The nanobody described here covers a set of β-strands, with the adjoining loops and a short stretch of helix, on a LytTR family DNA-binding domain-containing protein from Pediococcus pentosaceus. This surface presents aliphatic side chains and accessible backbone groups, flanked by charged residues. All structures and binding outcomes below are computed, and none is measured.

Target sequence: MRVEIDPNIKEGEVIIRAPEFTKNITEIQELIKRQNATQKVMTFYSGSTEFYLEVGDILFFETEDRQVRAHTENQLYTTHQRLYELEENLPIEFIRISKSCIVNVNKILALTKSCRTA

Starting nanobody (VHH) sequence: EVQLQASGGGLVQAGGSLRLSCAASGSIDEIVMMAWYRQSPGKERELVAKSSYDNKHYADSVKGRFTISNDAAKNTVDLQMNSLKPEDTAVYYCNAYYLQDDGDVWILFQVWGQGTQVTVSS

Modelled complex:
């Protein structure tokens, strides 16, 4: 594998050279797209501490007690943004599935009726 | 067996308008998002517009020119495309996420339509 860094381009590119299009090439394309989608970073809180998280690590957002919570595999965070603001700012894999819940479809495909577990 | 059927594509001169329509059919408990994507030759599929509840999002390249609208009663989403440019030439695909009740949980599914060609001549 050869990696070249060119400071003169505005956006990075990936070039796959192959004698024919195969299923393995499609899988590589999907992996690269997944990595780019997880690079967006947003601000979250745990208590009074600010955290800067890659949004791709978030499983779902929910409202409870007038507070918006962000659930990861390991920890619960909060955000000051409301769900409608999150809908505008989050990558496309985040789908609002109710008045109280936004789900990362790259992480969760089966939901409780309350949107509390995956 | 949920299917999306897209229609309304065609050939139009630059500056013209087209309206795409997408209808979902099959056993669906609730559609939570419908969207239009497009793919030009040699490029990757990109989001054009999406509609989720009362929220709508547009790609920067189409803002002010395209309008997404949905009819929940008919399970349809339309894309009104005005002030068309040659760079809007692409195959347009509709996409949906929907829920089905499996007793104890909701299951989230994604489905794609076949695509409809839009060609904008200069």
């Amino acid at each position: 594998m050869r990696v070249e860094i060119d400071p003169n381009i505005k956006e990075g590119e990936v070039i796959i050279r192959a004698p024919e299009f195969t299923k393995n090439i499609t899988e590589i394309q999907e992996l690269i797209k997944r990595q780019n989608a997880t690079q967006k970073v947003m601000t979250f809180y745990s208590g009074s501490t600010e955290f800067y998280l890659e949004v791709g690590d978030i499983l779902f957002f929910e409202t409870e007690d007038r507070q918006v919570r962000a659930h990861t595999e390991n920890q619960l965070y909060t955000t000051h943004q409301r769900l409608y603001e999150l809908e505008e700012n989050l990558p496309i894999e985040f789908i609002r599935i109710s008045k109280s819940c936004i789900v990362n479809v790259n992480k969760i495909l089966a939901l409780t009726k309350s949107c509390r577990t995956a | 067996e949920v299917q999306l059927q897209a229609s309304g594509g065609g050939l139009v001169q630059a500056g013209g308008s087209l309206r795409l329509s997408c209808a979902a059919s099959g056993s669906i408990d609730e559609i939570v998002m419908m969207a239009w994507y497009r793919q030009s030759p040699g490029k990757e599929r990109e989001l054009v517009a999406k509609s989720s509840y009362d929220n709508k999002h547009y790609a920067d390249s189409v803002k002010g020119r395209f309008t997404i609208s949905n009819d929940a009663a008919k399970n349809t989403v339309d894309l009104q495309m005005n002030s068309l440019k040659p760079e809007d030439t692409a195959v347009y695909y509709c996409n949906a996420y929907y829920l089905q009740d499996d007793g104890d949980v909701w299951i989230l599914f994604q489905v794609w339509g076949q695509g409809t060609q839009v060609t904008v001549s200069s």

Numbering is sequential along each chain and follows no antibody scheme. In the starting complex, CDR1 lies against target Ile95 and Ile97, while CDR2 meets target Glu87, Ile97 and Ser98. CDR3 runs along target residues 109–113, pairing backbone to backbone with Leu109 and Leu111. All mutations are in the binder, and each mutant is built on and compared with the current lead, initially the starting nanobody.

## Mutant 1

The p.Asn55Met + p.Gly103Tyr combination is predicted to be neutral and is not carried forward. In CDR2, Met55 still rests against target Glu87 but lacks the asparagine's hydrogen bond, which may therefore be dispensable. In CDR3, Tyr103 keeps the glycine's backbone hydrogen bond to target Lys113, and binder Leu99 gains contact with target Arg116.

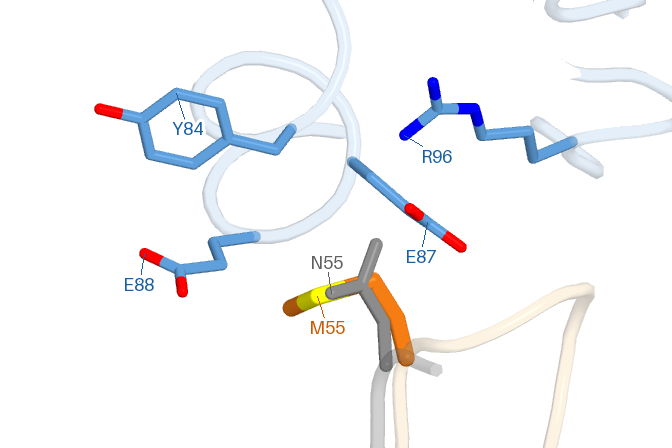
The p.Asn55Met site near target Glu87, Glu88 and Arg96, with the old side chain in gray, the new one in orange and target residues in blue. Dashes in these pictures mark polar contacts in a single prediction; only those that persist from model to model count as bonds in the text.

## Mutant 2

With p.Tyr53Met + p.Leu99Thr, the nanobody is a poorer predicted binder. In the current lead, CDR2 Tyr53 lies against target Ile97 and Ser98 and hydrogen-bonds to the Ile97 backbone, whereas CDR3 Leu99 only grazes target Ile97 and Leu111. The mutant cannot be placed reliably, so loss of the tyrosine's ring and hydroxyl is only a plausible cause.

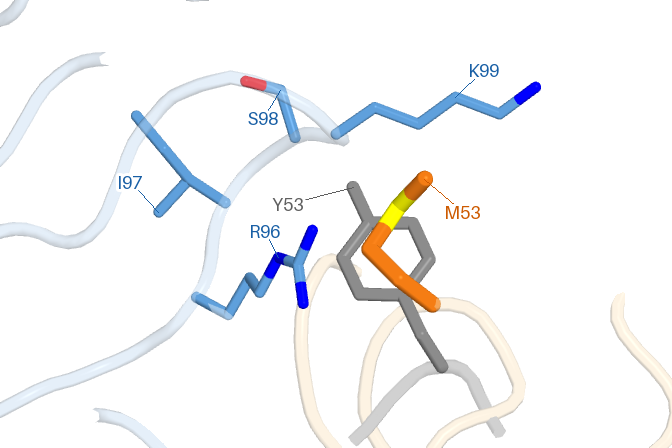
The p.Tyr53Met site with target Arg96, Ile97, Ser98 and Lys99.

## Mutant 3

The pair p.Tyr53Met + p.Leu108Phe is expected to reduce affinity. Besides removing the same tyrosine, it enlarges CDR3 Leu108, which contacts target Val105 and pairs with the backbone of target Leu109. A rigid ring may fit poorly there, but the modelled complex is too uncertain to show this.

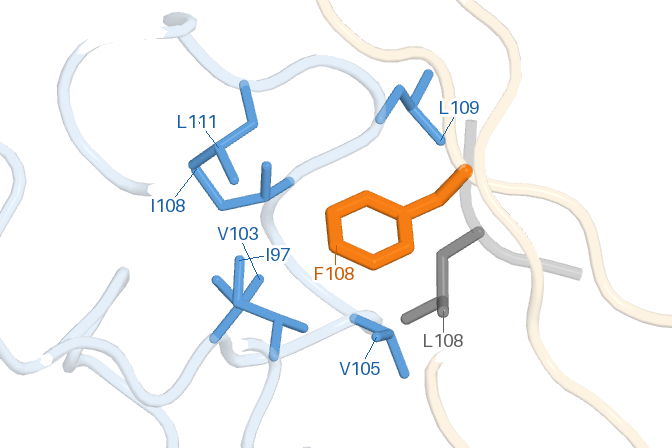
The p.Leu108Phe site among target Val103, Val105, Ile108 and Leu109.

## Mutant 4

Introducing p.Tyr53Asn + p.Leu108Ala is predicted to be deleterious. Both side chains shrink, which could leave less surface against target Ile97 and Val105, respectively. No dependable binding mode emerges, and the starting nanobody remains the current lead.

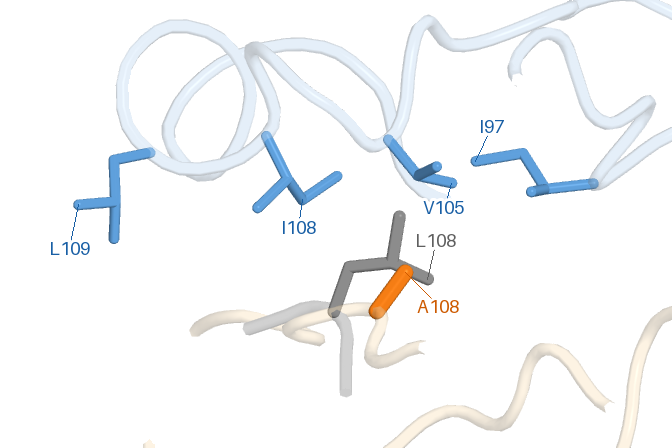
The p.Leu108Ala site with target Ile97, Val105, Ile108 and Leu109.

## Mutant 5

The CDR3 mutations p.Ile107Trp + p.Leu108Ile are expected to enhance affinity, and both are carried forward. Binder Trp107 keeps the isoleucine's contact with target Ala110 and extends to Leu109. Binder Ile108 exchanges contact with target Val105 for packing against target Val103, Leu109 and Leu111, preserving the backbone pairing. Binder Leu99 also reaches target Arg116. A closer fit to this aliphatic patch probably explains the gain, although neither mutation is isolated.

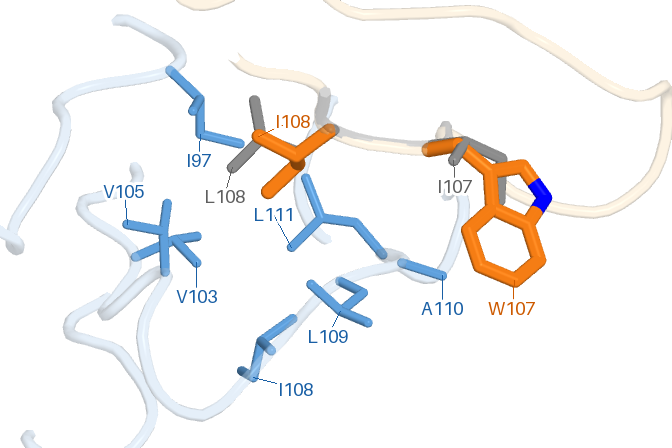
The p.Ile107Trp + p.Leu108Ile sites with target Val103, Val105, Leu109, Ala110 and Leu111.

## Mutant 6

The p.Lys50Arg + p.Asn55Ala + p.Asp101Gly mutant is a far better predicted binder and becomes the current lead. In CDR2, Arg50 retains the lysine's contact with target Ile92 and adds hydrogen bonds to the backbone of Ile92 and Phe94, as suits a guanidinium group that can bridge carbonyls. Ala55 gives up the asparagine's hydrogen bond but stays against target Glu87. Nearby, the binder Asp54 backbone now bonds to that glutamate, and binder Tyr53 engages target Arg96 and the Lys99 backbone.

In CDR3, Gly101 forfeits a salt bridge to target Lys113, and contacts with target Arg116 also disappear. The CDR2 network appears to outweigh these losses, though each mutation's share is unknown.

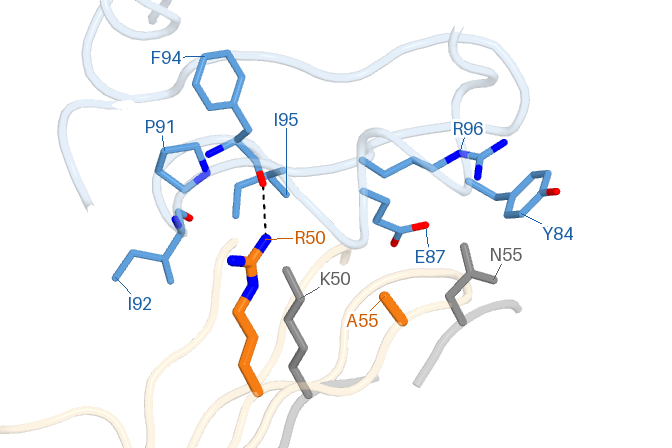
The p.Lys50Arg + p.Asn55Ala sites with target Glu87, Ile92, Phe94 and Arg96.

## Mutant 7

Adding p.Ser52Gly + p.Val105Ile is predicted to be beneficial, and both mutations enter the current lead. CDR2 Gly52 loses the serine's hydrogen bond to target Glu87, but the backbone of binder Tyr53 forms one instead, perhaps because glycine makes room. In CDR3, the valine's contact with target Ala118 gives way to Ile105 packing against target Leu111 and Thr112. Either adjustment could account for the gain.

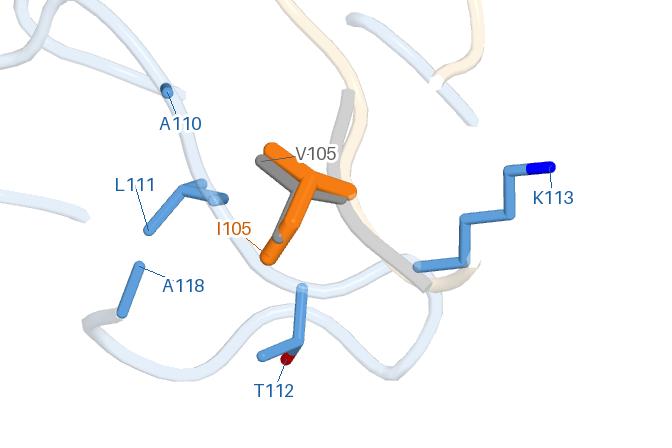
The p.Val105Ile site with target Leu111, Thr112 and Ala118.

## Mutant 8

Together, p.Leu99Phe + p.Trp107Glu are predicted to be strongly harmful. In CDR3, Phe99 keeps contact with target Ile97 and adds Arg116, but Glu107 scarcely reaches target Ala110, on which the tryptophan rests. Binder Ile105 also loses target Leu111, while binder Ile108 shifts its packing from target Leu109 to Leu111. A carboxylate seems ill suited to this nonpolar stretch.

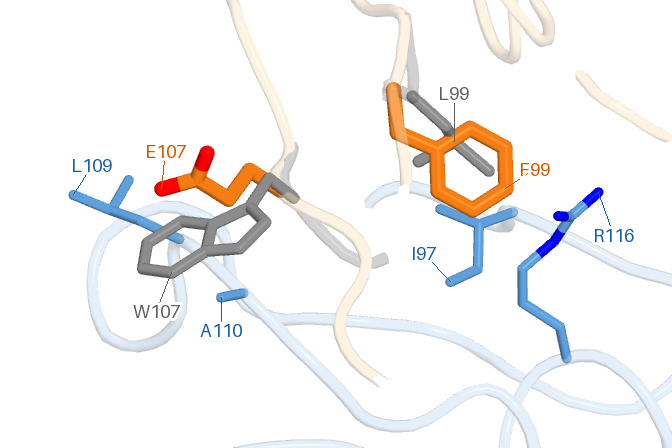
The p.Leu99Phe + p.Trp107Glu sites with target Ile97, Leu109, Ala110 and Arg116, the old binder superimposed on the new pose.

## Mutant 9

A nanobody carrying p.Tyr53Ile + p.Gly103Ala is expected to be a weaker binder. Ile53 keeps the backbone bond to target Glu87 and lies along target residues 96–98, but lacks the tyrosine's packing and hydrogen bond at target Lys99. Ala103 loses its backbone bond to target Lys113, which binder Asp102 takes over. Given that compensation, the shorter reach at position 53 may be the greater cost.

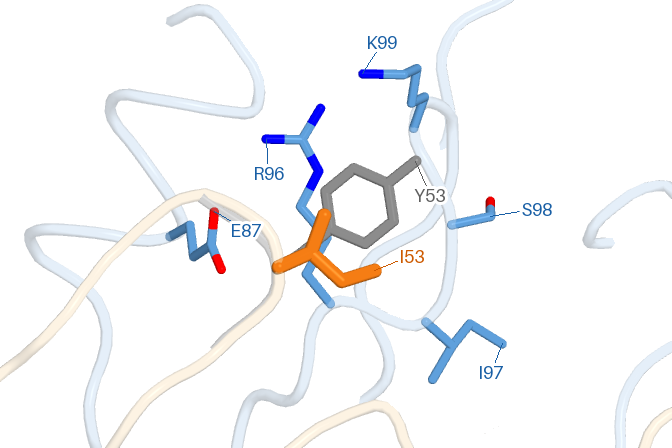
The p.Tyr53Ile site with target Glu87 and Arg96 through Lys99.

## Mutant 10

The mutations p.Tyr53Gln + p.Ile105His are expected to reduce affinity greatly. Gln53 retains target Glu87 and Arg96 but loses Ser98 and Lys99. His105 merely brushes target Leu111 and Thr112, where the isoleucine packs. More polar side chains appear to loosen both CDR2 and CDR3, despite new contacts elsewhere with target Glu88 and Arg116.

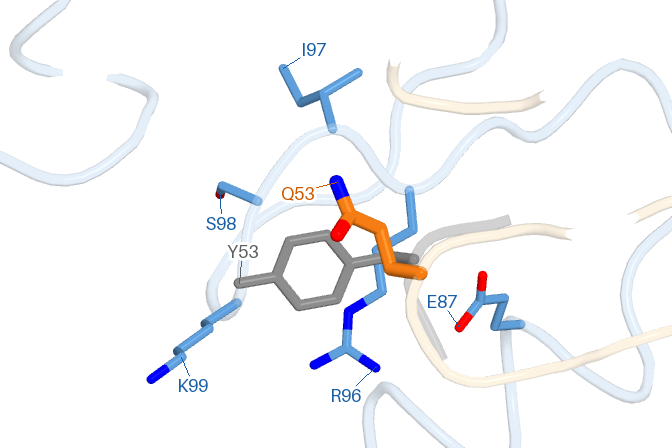
The p.Tyr53Gln site with target Glu87, Arg96, Ser98 and Lys99.

## Mutant 11

Combining p.Met33Lys + p.Tyr53Phe yields a poorer predicted binder. Phe53 preserves the ring's packing but, lacking a hydroxyl, loses the bond to the target Lys99 backbone. CDR1 Lys33 contacts target Ile95, as methionine does, and bonds to the target Ile92 backbone, while binder Arg50 loses its bonds to Ile92 and Phe94. Competition between the two cations, the missing hydroxyl, or both may be responsible.

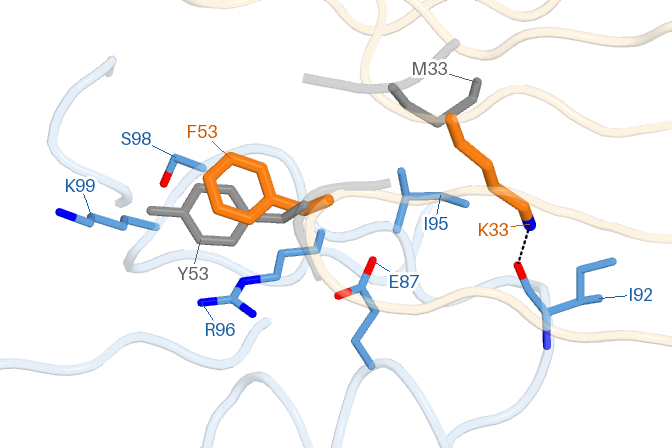
The p.Met33Lys + p.Tyr53Phe sites with target Ile92, Ile95, Arg96 and Lys99.

## Mutant 12

The p.Val32Tyr + p.Ile105Trp pair is predicted to be highly deleterious. CDR1 Val32 touches both Ile95 and Ile97 of the target, whereas Tyr32 keeps only Ile97. Trp105 retains target Leu111 and Thr112 and spreads onto Ala110, Thr117 and Ala118. The bulky rings may fit less well despite this wider reach, but the contacts do not explain so large a decline.

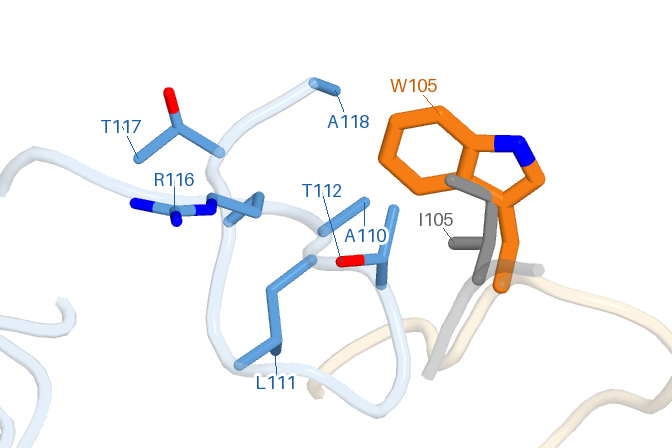
The p.Ile105Trp site with target Ala110, Leu111, Thr112, Thr117 and Ala118.

## Mutant 13

With p.Arg50Leu + p.Asp104Thr + p.Ile108Tyr, the nanobody is expected to be a much weaker binder. Leucine cannot reproduce the arginine's hydrogen bonds to target Ile92 and Phe94, and tyrosine may crowd the site at target Val103 and Leu109. CDR3 Asp104 bonds to target Lys113 through its backbone, which threonine could in principle still do. Without a trustworthy pose, these readings remain tentative.

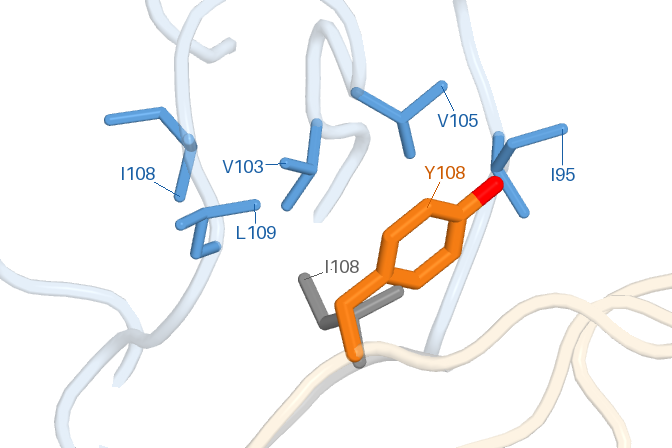
The p.Ile108Tyr site with target Val103, Val105 and Leu109, the mutant superimposed on the current lead's pose.

## Mutant 14

A far poorer predicted binder results from p.Asp54Tyr + p.Ile108Arg. CDR2 Tyr54 removes a negative charge close to target Glu87, but trades a salt bridge with target Arg96 for packing against Arg96 and Lys99. Neighbouring Tyr53 loses its bond to the target Lys99 backbone. Arg108 keeps the strand pairing and bonds to the backbone of target Val105 and Ile108, yet leaves Val103. The new bonds may not repay the cost of placing a charge among aliphatic residues.

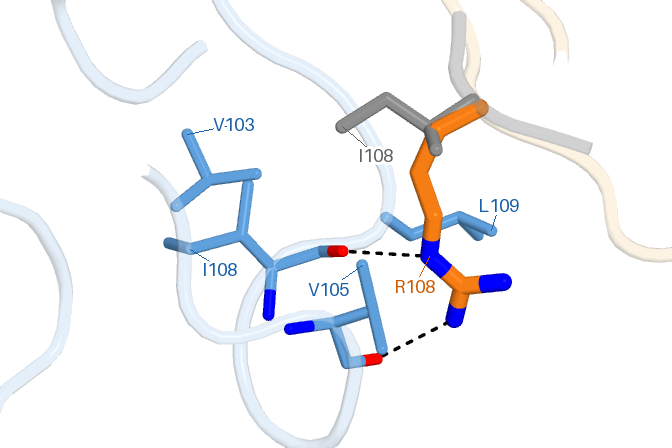
The p.Ile108Arg site with target Val103, Val105, Ile108 and Leu109.

## Mutant 15

The set p.Tyr53Glu + p.Tyr97Ser + p.Leu99Thr is predicted to be very harmful. In the current lead, CDR3 Tyr97 covers target Ile95 and Val105, and Leu99 covers target Ile97. Small polar replacements would probably uncover this hydrophobic surface, while Glu53 would replace a ring with a negative charge near target Glu87. The mutant's own contacts cannot be assigned with confidence.

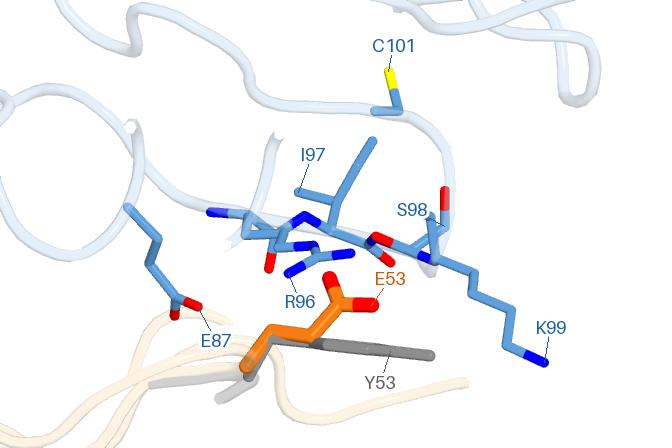
The p.Tyr53Glu site with target Glu87, Arg96, Ser98 and Lys99, the mutant overlaid on the current lead's pose.

## Mutant 16

Introducing p.Tyr97Arg + p.Ile108Leu is expected to reduce affinity. Arg97 contacts target Ile95 and Val105 just as tyrosine does, and Leu108 keeps the isoleucine's partners while adding target Ile108. The contacts offer no clear explanation, although a charged group at binder position 97 may suit its nonpolar neighbours less than a ring.

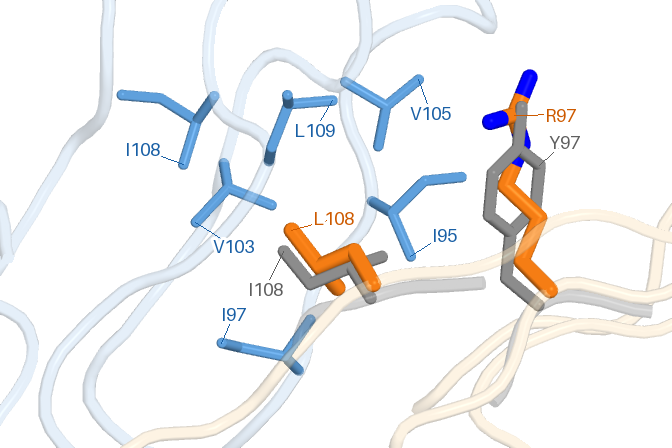
The p.Tyr97Arg + p.Ile108Leu sites with target Ile95, Val103, Val105 and Leu109.

## Mutant 17

The CDR3 mutations p.Gly101Phe + p.Ile105Ser + p.Trp107Gln are predicted to be deleterious. Phe101 finds no stable partner, Ser105 loses the packing against target Leu111 and Thr112, and Gln107 still touches target Ala110. Binder Gly103, Asp104 and Trp106 all release target Lys113. This suggests a loosened loop, for which new contacts with target Glu88, Leu111 and Arg116 do not compensate.

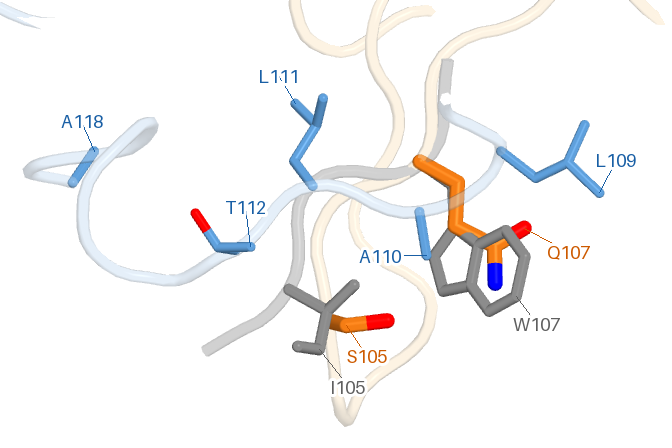
The p.Ile105Ser + p.Trp107Gln sites with target Leu109 through Thr112.

## Mutant 18

The p.Tyr53Ala + p.Asp54Leu + p.Trp107Glu mutant is expected to be a far weaker binder. It removes the ring that lies against target Arg96, Ser98 and Lys99, the carboxylate paired with target Arg96, and the indole over target Ala110. These losses plausibly add up, although the mutant's position on the target is unresolved.

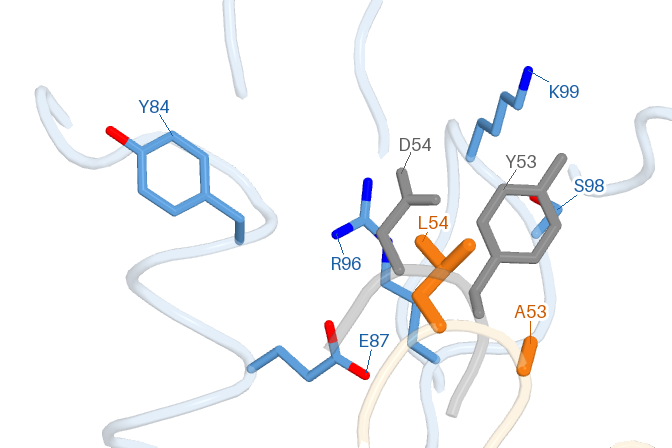
The p.Tyr53Ala + p.Asp54Leu sites with target Glu87, Arg96, Ser98 and Lys99.

## Final design and target preferences

Mutant 7 is the best design overall and a far better predicted binder than the starting nanobody, with a confidently modelled interface. It carries p.Lys50Arg + p.Ser52Gly + p.Asn55Ala + p.Asp101Gly + p.Val105Ile + p.Ile107Trp + p.Leu108Ile.

Final sequence: EVQLQASGGGLVQAGGSLRLSCAASGSIDEIVMMAWYRQSPGKERELVARSGYDAKHYADSVKGRFTISNDAAKNTVDLQMNSLKPEDTAVYYCNAYYLQGDGDIWWIFQVWGQGTQVTVSS

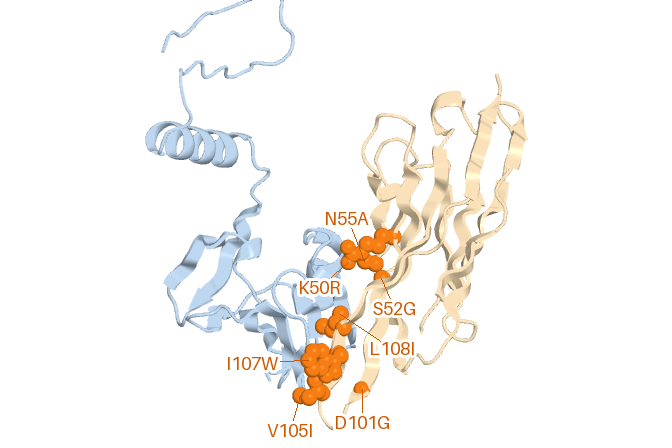
The whole final complex, with the target in pale blue, the binder in pale orange and side chains that differ from the start as orange spheres.

Because every mutant combines mutations, preferences at single positions are inferences. In CDR2, the predictions favor a polar network: Arg50 bonding to the backbone of target Ile92 and Phe94, Asp54 pairing with target Arg96, and Tyr53 supplying both a ring for packing and a hydroxyl for the target Lys99 backbone. Every mutant that replaces this tyrosine is a poorer predicted binder. Small residues at binder positions 52 and 55 appear to let the loop's backbone engage target Glu87.

Across the strands, the predictions favor well-fitted hydrophobic side chains. Binder Val32, Met33, Tyr97 and Leu99 cover the patch around target Ile95 and Ile97. Binder Ile105, Trp107 and Ile108 pack along target residues 109–112, where binder Trp106 and Ile108 maintain the backbone pairing. The salt bridge from binder position 101 seems expendable.

The predictions argue against charges at binder positions 33, 97, 107 and 108, polar replacements at 105, and bulky rings at 32, 105 and 108. They favor preserving the CDR2 hydrogen bonds and the close fit of CDR3 over adding contacts at their expense.